# Side-chain swaps in a minibinder against a Chloroflexota DUF3303 protein

The target, a DUF3303 domain-containing protein from Chloroflexota: MLFHVTATHSADNCPGYNRELMPPMLEAIEGSSDLATELGIKVHFMVSAAPKHVSYILLETDDSSRIPLWANSFPYKQEFDINPVMHEEKMAAMAREMMAAQPS

The starting minibinder, 89 residues long: SPRLAAEQTLKRSRKKIAASYDADDPESIANALKAAERLANSPVFNKLDDPEVVKRRNFALALLIMVRRYIRKGNPDPLKDYLKAFALQ

Structure prediction before any mutation:
């Protein structure tokens, strides 16, 4: 099952403005793919809009309870907006199936 | 209040673990693991129908996972920095 995550932090919590946070944050980023694999999570992408203090993440897992464990492993305060999503091709396939099943 | 108890326990425990951690002392490393395990298993997180309690439980579990991971990799110095950063939250 596919999940989109928006991760937001305030400027006050940003590793860029808190020198003590940068080394553990860089190590957490470098280890994050291996940690995700250990938790049963596939990371499709993780990208940052650094000036906006926002990251956009696409995850895949069969156990969504693992997502907060992976997300909270980054050692700075963030808020996460986690949403189940699907690829547009899958949405289109489901729509075609529903149209074919309708008696009209 | 279960929310206040979970918050206070998490805040107090992560600061104590960070303050008492010594990367050069194997007993200190073992104590950090035991403290992270005790925190993650704390009854203050038992009200699982409260999203704010669950959120704080997830922080405690994430801390335990990362402490175990750093110890497994033999990385006591990076764990020191991780615990300090985590305690600043």
């Amino acid at each position: 099952m596919l999940f989109h995550v928006t991760a937001t932090h305030s400027a006050d919590n940003c590793p860029g403005y808190n020198r003590e946070l940068m080394p553990p944050m860089l190590e957490a980023i470098e280890g994050s793919s291996d940690l995700a694999t250990e938790l049963g999570i596939k990371v499709h992408f993780m990208v940052s809009a650094a000036p906006k203090h926002v990251s956009y993440i696409l995850l895949e897992t069969d156990d969504s309870s693992r997502i907060p464990l992976w997300a909270n492993s980054f050692p700075y305060k963030q808020e996460f907006d986690i949403n189940p999503v699907m690829h547009e091709e899958k949405m289109a396939a489901m729509a075609r199936e529903m149209m074919a099943a309708q008696p009209s | 209040s279960p929310r206040l108890a979970a918050e206070q326990t998490l805040k107090r425990s992560r600061k104590k673990i960070a303050a008492s951690y010594d990367a050069d002392d194997p007993e200190s490393i073992a104590n950090a693991l035991k403290a992270a395990e005790r925190l993650a298993n704390s009854p203050v997180f038992n009200k699982l129908d409260d999203p704010e309690v669950v959120k704080r439980r997830n922080f405690a579990l994430a801390l335990l996972i990362m402490v175990r991971r750093y110890i497994r990799k033999g990385n006591p110095d990076p764990l020191k920095d991780y615990l300090k950063a985590f305690a600043l939250q």

The site is largely helical. The binder's third helix lies across target L69, N72 and S73, with salt bridges to target E79 at one end and E38 at the other. Its fourth helix covers target P24 and P75, and its terminal residue reaches the target loop at Y76 and K77.

All structures and binding effects described here are computed, with none measured. Each variant is compared with the reference, the best design up to that point, and swaps always name binder residues.

## 1. A62Y

The predicted effect of A62Y is strongly negative. In the reference, this alanine on helix 3 sits against target L69 and N72, whereas the variant has no reliable bound arrangement. A methyl group lets helices approach closely, so a tyrosine ring probably needs more room than the site offers.

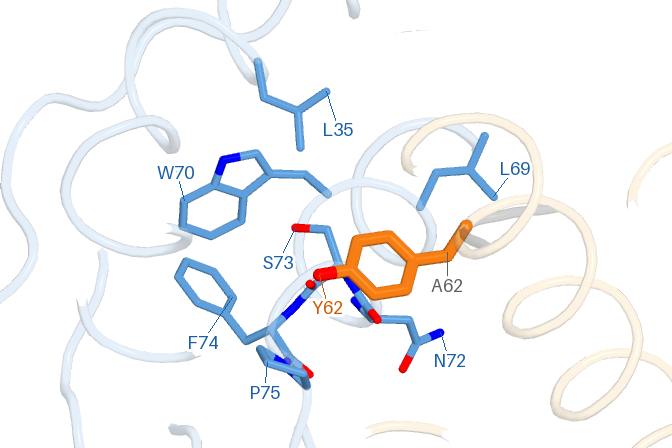
A62Y is laid onto the reference pose near target L69, N72 and S73, with the old side chain gray, the new one orange and target residues blue. In every panel, a dashed line is a polar contact in that particular model; the description keeps to bonds found in a majority of the models.

## 2. R72L

R72L has a negative predicted effect. The arginine, late in helix 3, forms a salt bridge with target E38. Leucine is shorter and uncharged, so losing that pairing is the likely cause, although the variant's placement is too uncertain to confirm it.

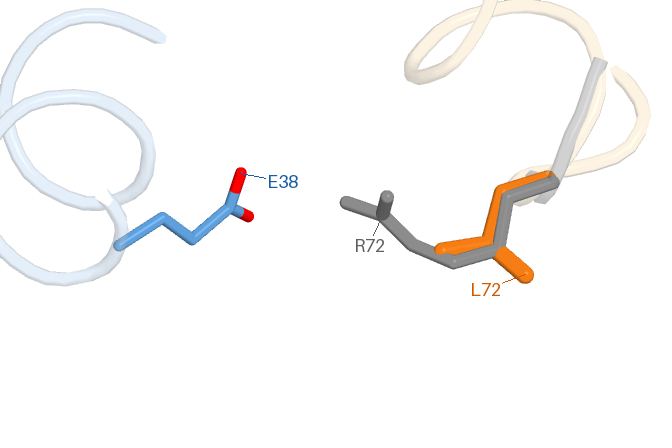
R72L is shown beside target E38.

## 3. F59S/Y82N

For F59S/Y82N, the predicted effect is strongly negative. Binder F59 on helix 3 rests against target N72, while Y82 on helix 4 contacts target S73 and P75 and hydrogen-bonds to the S73 backbone. The variant yields no dependable complex. Replacing both aromatic rings with small polar groups plausibly strips away useful surface, but the cost cannot be divided between the swaps.

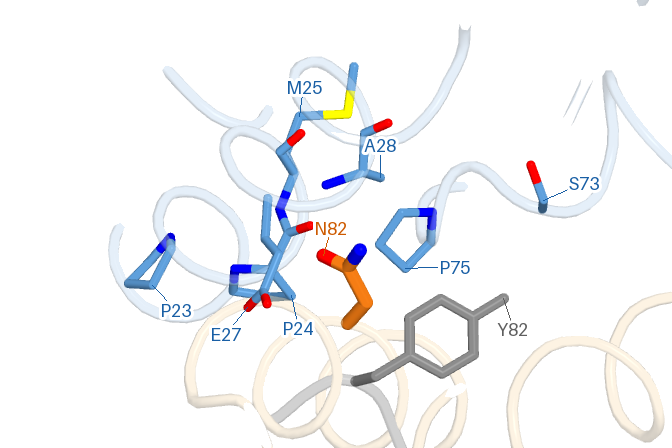
Y82N is overlaid on the reference pose near target P24, S73 and P75.

## 4. P78A/D81N

P78A/D81N has a positive predicted effect and becomes the reference. Both positions lie on helix 4. Binder P78 only grazes target E27, whereas A78 settles against it, and residue 81 contacts target P24 before and after.

Alanine may let the helix sit closer, and asparagine removes a negative charge near an acidic part of the target. This variant alone cannot say which matters.

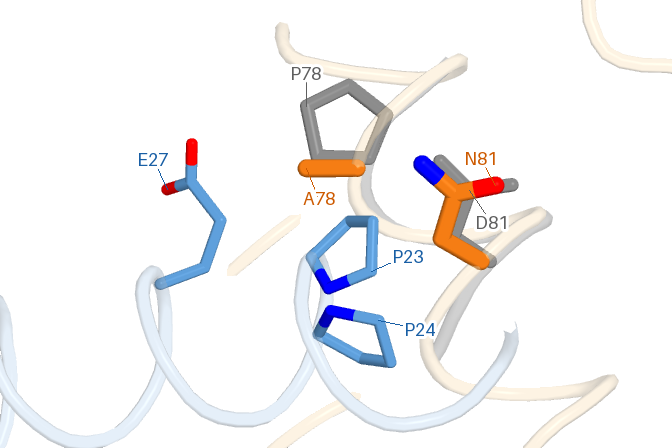
P78A and D81N appear with target P23, P24 and E27.

## 5. N58A/A85V

With N58A/A85V, the predicted effect is strongly negative. In the reference, binder N58 on helix 3 meets target P68 and L69, and A85 on helix 4 fits against target P24 and P75. The variant cannot be placed with confidence. Trimming residue 58 may remove contact, while a branched valine may crowd the prolines, and either could be responsible.

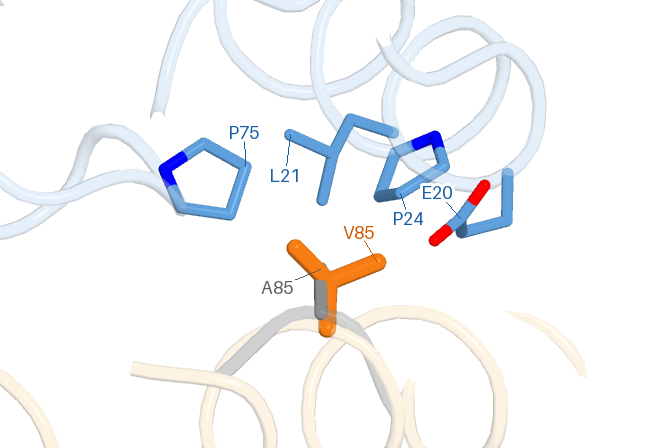
A85V is shown among target E20, L21, P24 and P75.

## 6. R69K/A85I

The pair R69K/A85I gives a strongly negative predicted effect. Binder R69 on helix 3 hydrogen-bonds to the backbone of target G31, lies along target D34 and L35, and forms a salt bridge with target E38.

Lysine keeps the charge but lacks arginine's flat, hydrogen-bonding guanidinium group, and isoleucine adds bulk where binder A85 meets the target prolines. With two swaps and no trustworthy pose, both explanations remain open.

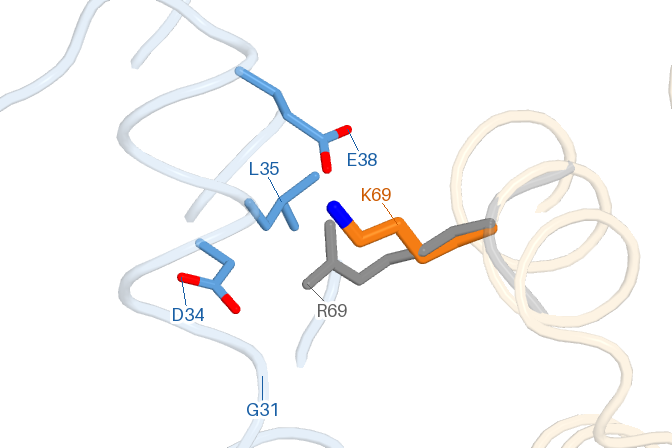
R69K is superimposed on the reference pose beside target G31, D34, L35 and E38.

## 7. R69G/Y82H

R69G/Y82H is strongly negative in its predicted effect, and no clear binding arrangement emerges. Glycine removes the side chain that reaches target G31 and E38, and it also tends to destabilize helices. Histidine keeps a ring at binder position 82 but may be too short to bond to the target S73 backbone. Their separate costs are unknown.

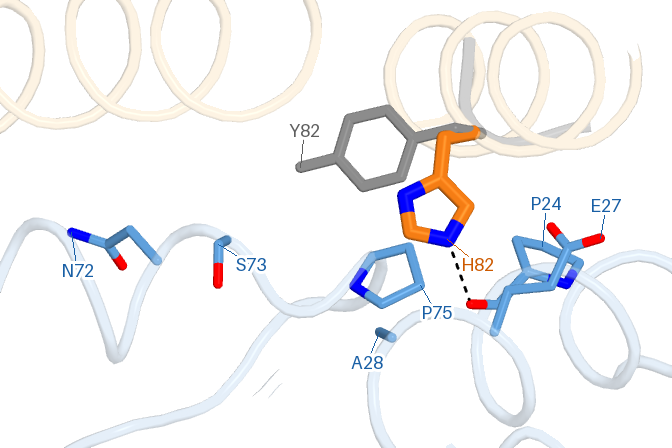
Y82H is drawn with nearby target residues, including P24, S73 and P75.

## 8. K55R

The predicted effect of K55R is negative. The lysine on helix 3 forms a salt bridge with target E79, but arginine only brushes target N72 and E79. Binder Q89 also loses its hydrogen bond to the target K77 backbone. Since the charge is unchanged, this pairing appears to depend on side-chain length and shape too.

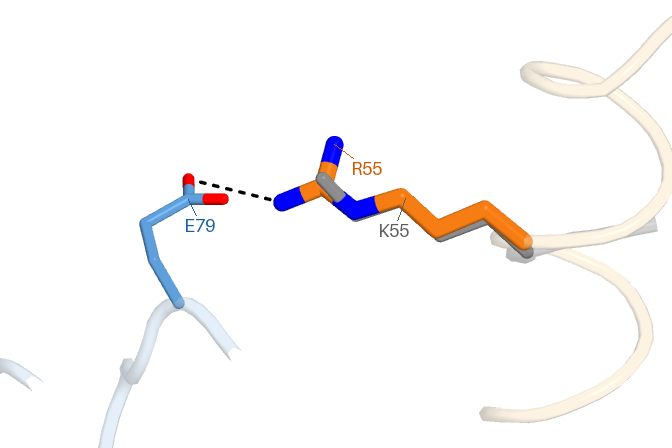
K55R is shown next to target E79.

## 9. R69I

R69I produces a strongly negative predicted effect. Isoleucine can supply neither the hydrogen bond to target G31 nor the salt bridge to target E38, and the variant has no convincing pose. This single swap shows that replacing binder R69 can be very costly by itself, though it does not apportion the losses in variants 6 and 7.

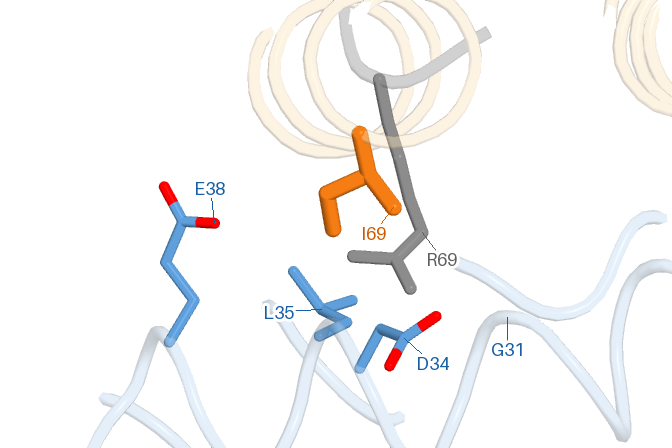
R69I appears with target G31, D34, L35 and E38.

## 10. F59Q

For F59Q, the predicted effect is positive, and the swap joins P78A/D81N in the reference. Both side chains lie against target N72, while binder A85 loses its contact with target P75. These contacts do not explain the gain. One possibility is that a polar amide suits the neighboring asparagine and solvent better than a phenyl ring does.

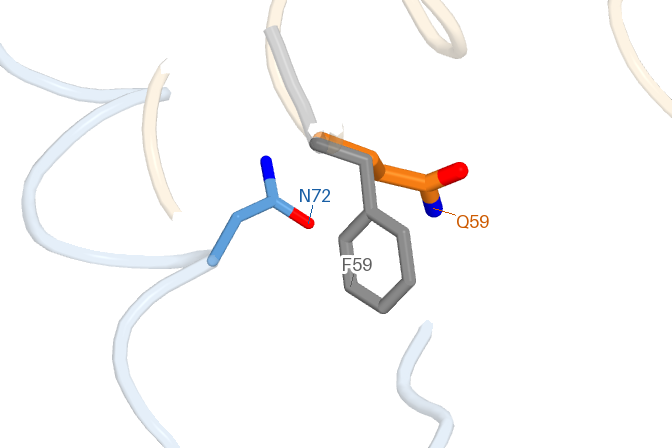
F59Q is shown beside target N72.

## 11. S28A

S28A is essentially neutral in its predicted effect, so the reference keeps serine. Neither residue makes a lasting target contact from this position on helix 2, which is consistent with the lack of change.

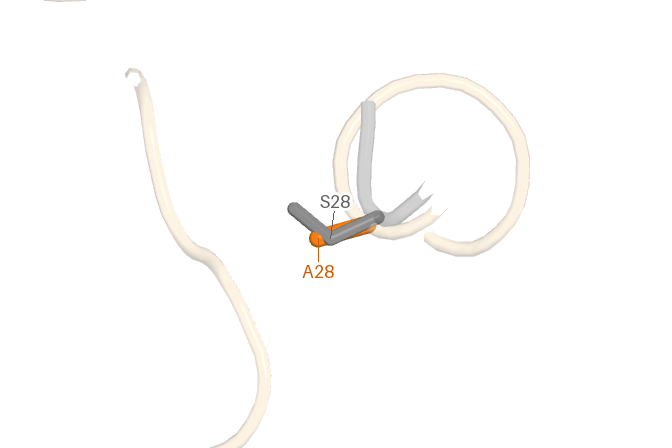
S28A is shown with no target residue close enough to draw.

## 12. A85M

A85M has a strongly negative predicted effect. Alanine contacts target P24, and methionine extends this to target L21 and P75. Elsewhere, however, binder Q89 loses the hydrogen bonds it makes in the reference to the backbone of target P75 and K77, and binder R69 loses contact with target D34.

The larger side chain seems to gain local contact by disturbing the wider fit. It pays to inspect the whole interface after any swap.

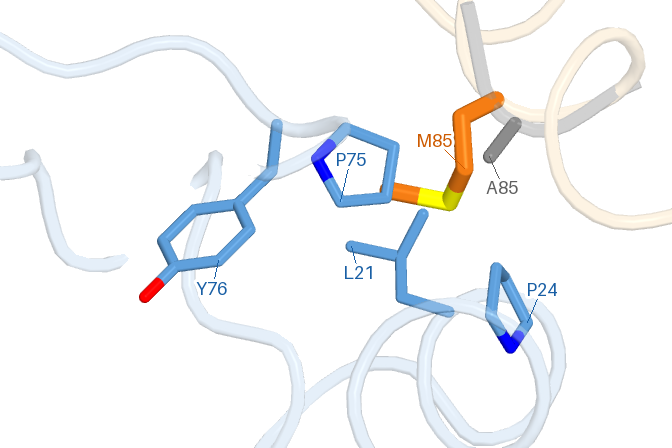
A85M is drawn among target L21, P24, P75 and Y76.

## 13. R69H

With R69H, the predicted effect is negative. Histidine retains only a glancing contact with target G31, giving up the hydrogen bond there and the interactions with target D34, L35 and E38. Binder I65 picks up contact with target L35, apparently without making up the difference. Histidine is probably too short, and too seldom charged, to stand in for arginine.

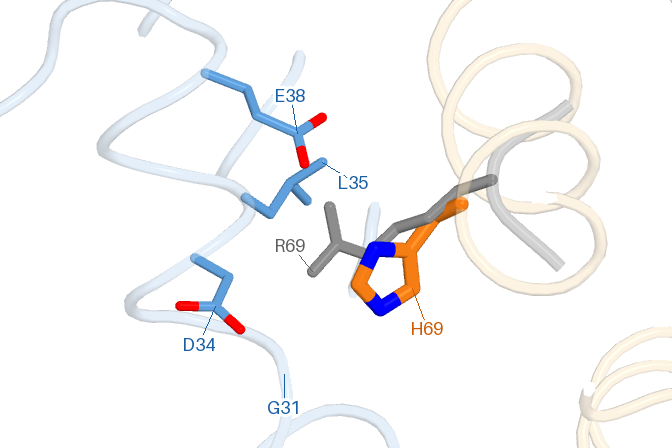
R69H is shown near target G31, D34, L35 and E38.

## 14. R69V/Q89I

The predicted effect of R69V/Q89I is strongly negative. In the reference, the binder's terminal Q89 rests on target Y76 and hydrogen-bonds to the backbone of target P75 and K77. Both swaps put branched hydrocarbons at positions that made polar contacts, and the bound geometry becomes uncertain. Given variant 9, losing binder R69 could suffice, so little can be concluded about Q89I.

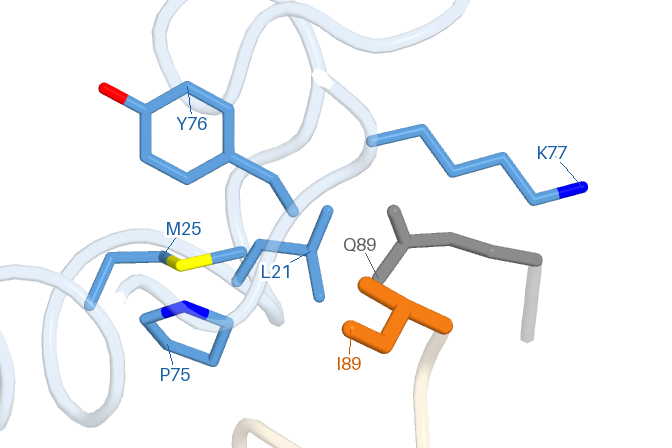
Q89I appears with target residues including P75, Y76 and K77.

## 15. N75K

N75K brings a positive predicted effect and is carried into the reference. The asparagine, in the loop between helices 3 and 4, has no persistent target contact, whereas lysine forms a salt bridge with target E27. Binder Y70 also regains the contact with E27 that it had in the starting design. A long, positive side chain seems well suited to reaching this acid from the loop.

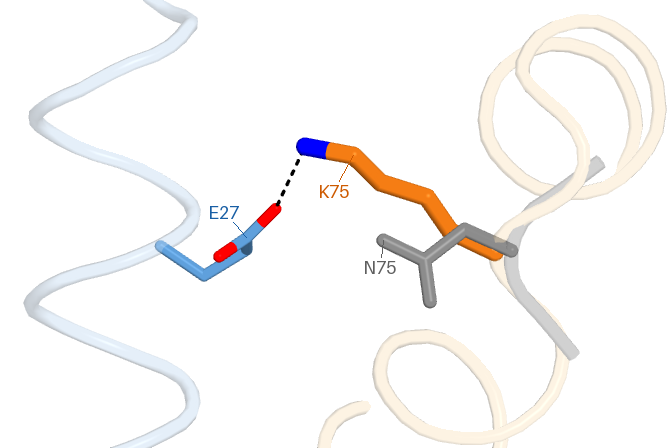
N75K is shown with target E27.

## 16. N81D

For N81D, the predicted effect is about neutral, and N81 stays. Either residue lies against target P24. Because this swap undoes half of variant 4 at no clear cost, P78A is the likelier source of that gain, although the binder has since changed at other positions.

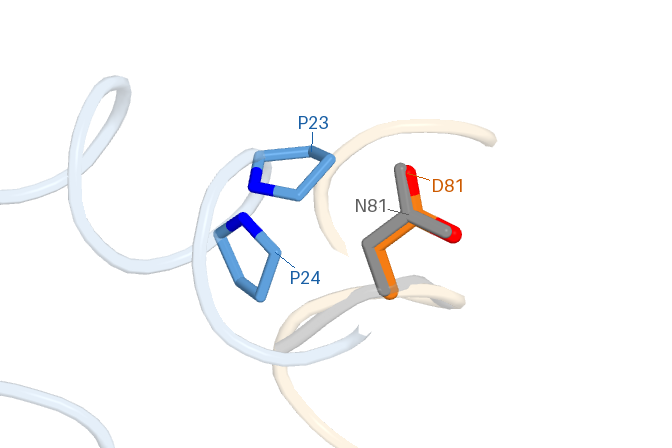
N81D is drawn beside target P23 and P24.

## 17. A85G

A85G is strongly negative in its predicted effect. Where alanine sits against target P24, glycine only skims target L21, P24 and P75. Binder L88 gains contact with target L21, but binder K75 loses its salt bridge to target E27, and binder N81 parts from target P24.

Glycine may leave a gap and loosen helix 4. Taken with A85M, this suggests a space sized for a methyl group.

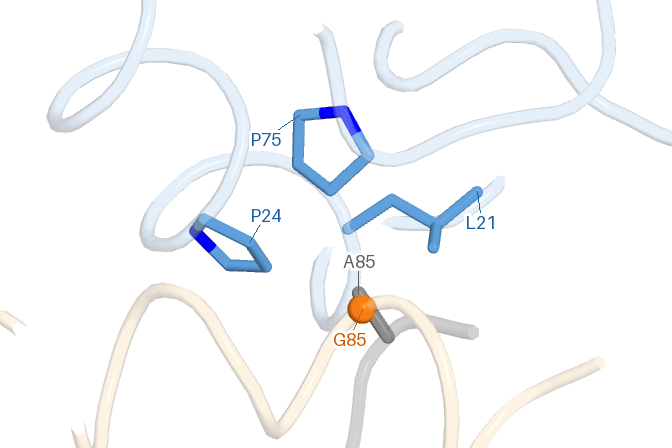
A85G is shown near target L21, P24 and P75.

## 18. L61V

L61V has a roughly neutral predicted effect and is not kept. Both side chains reach target L69 from helix 3, so the smaller hydrophobic residue appears adequate. Binder L88 loses contact with target E20 without an evident penalty.

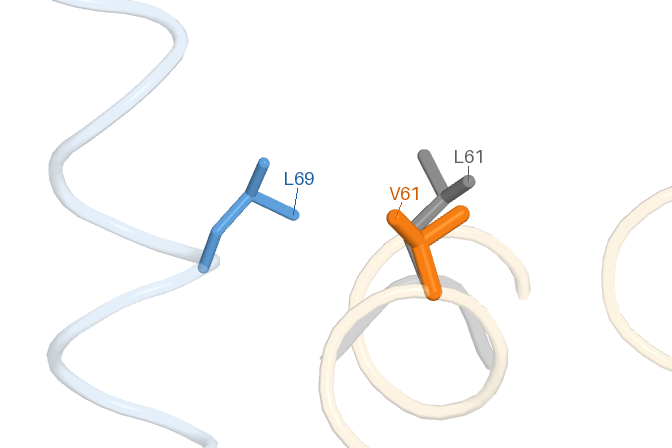
L61V appears beside target L69.

## 19. I65L/K75Q

The predicted effect of I65L/K75Q is negative. On helix 3, residue 65 shifts from target L69 to target L35 and L39, while glutamine in the loop gives up the salt bridge to target E27. Binder Y70 and A78 also lose E27, and binder N58 loses target L69, although binder R69 adds packing against target E38.

Variant 15 makes the missing salt bridge a plausible cause, but the repacking around residue 65 may contribute as well.

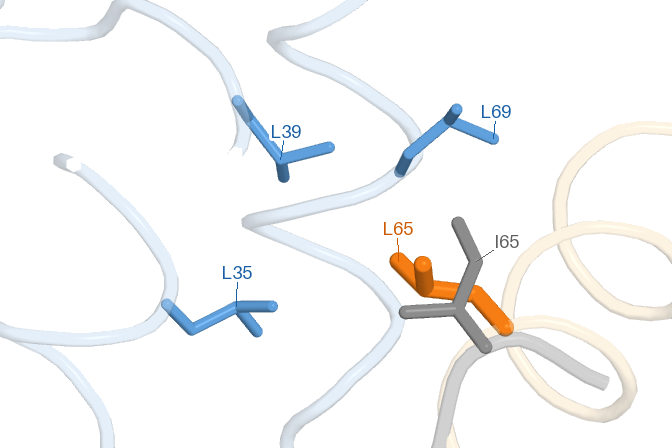
I65L is shown among target L35, L39 and L69.

## The best design

The best design overall carries F59Q/N75K/P78A/D81N: SPRLAAEQTLKRSRKKIAASYDADDPESIANALKAAERLANSPVFNKLDDPEVVKRRNQALALLIMVRRYIRKGKPDALKNYLKAFALQ

Relative to the start, the combined predicted effect is strongly positive, and the interface is modelled with confidence.

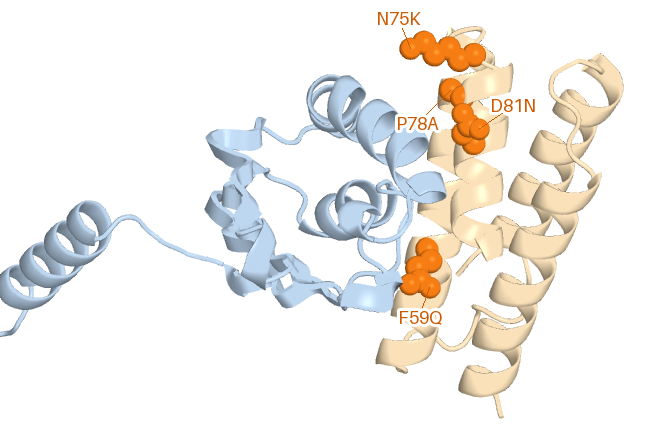
The whole final complex shows the target in pale blue and the binder in pale orange, with side chains that differ from the start as orange spheres.

## What this target wants from a binder

The predictions favor positive side chains matched to the target's acids: binder R69 and R72 for target E38, binder K55 for target E79, and binder K75 for target E27. Shape appears to count alongside charge, since arginine does not substitute for lysine at 55. Every variant that replaces R69 fares worse.

Where the proteins approach closely, the predictions favor alanine at binder positions 62 and 85, and probably at 78. Glutamine is preferred to phenylalanine at 59, while 61 accepts leucine or valine and 81 accepts asparagine or aspartate. Binder N58, I65, Y82 and Q89 make contacts that seem worth preserving, though each is changed only alongside another swap.

The changes to avoid, on these predictions, are adding bulk at 62 or 85, placing glycine at 85, and trading the salt-bridging side chains for uncharged ones.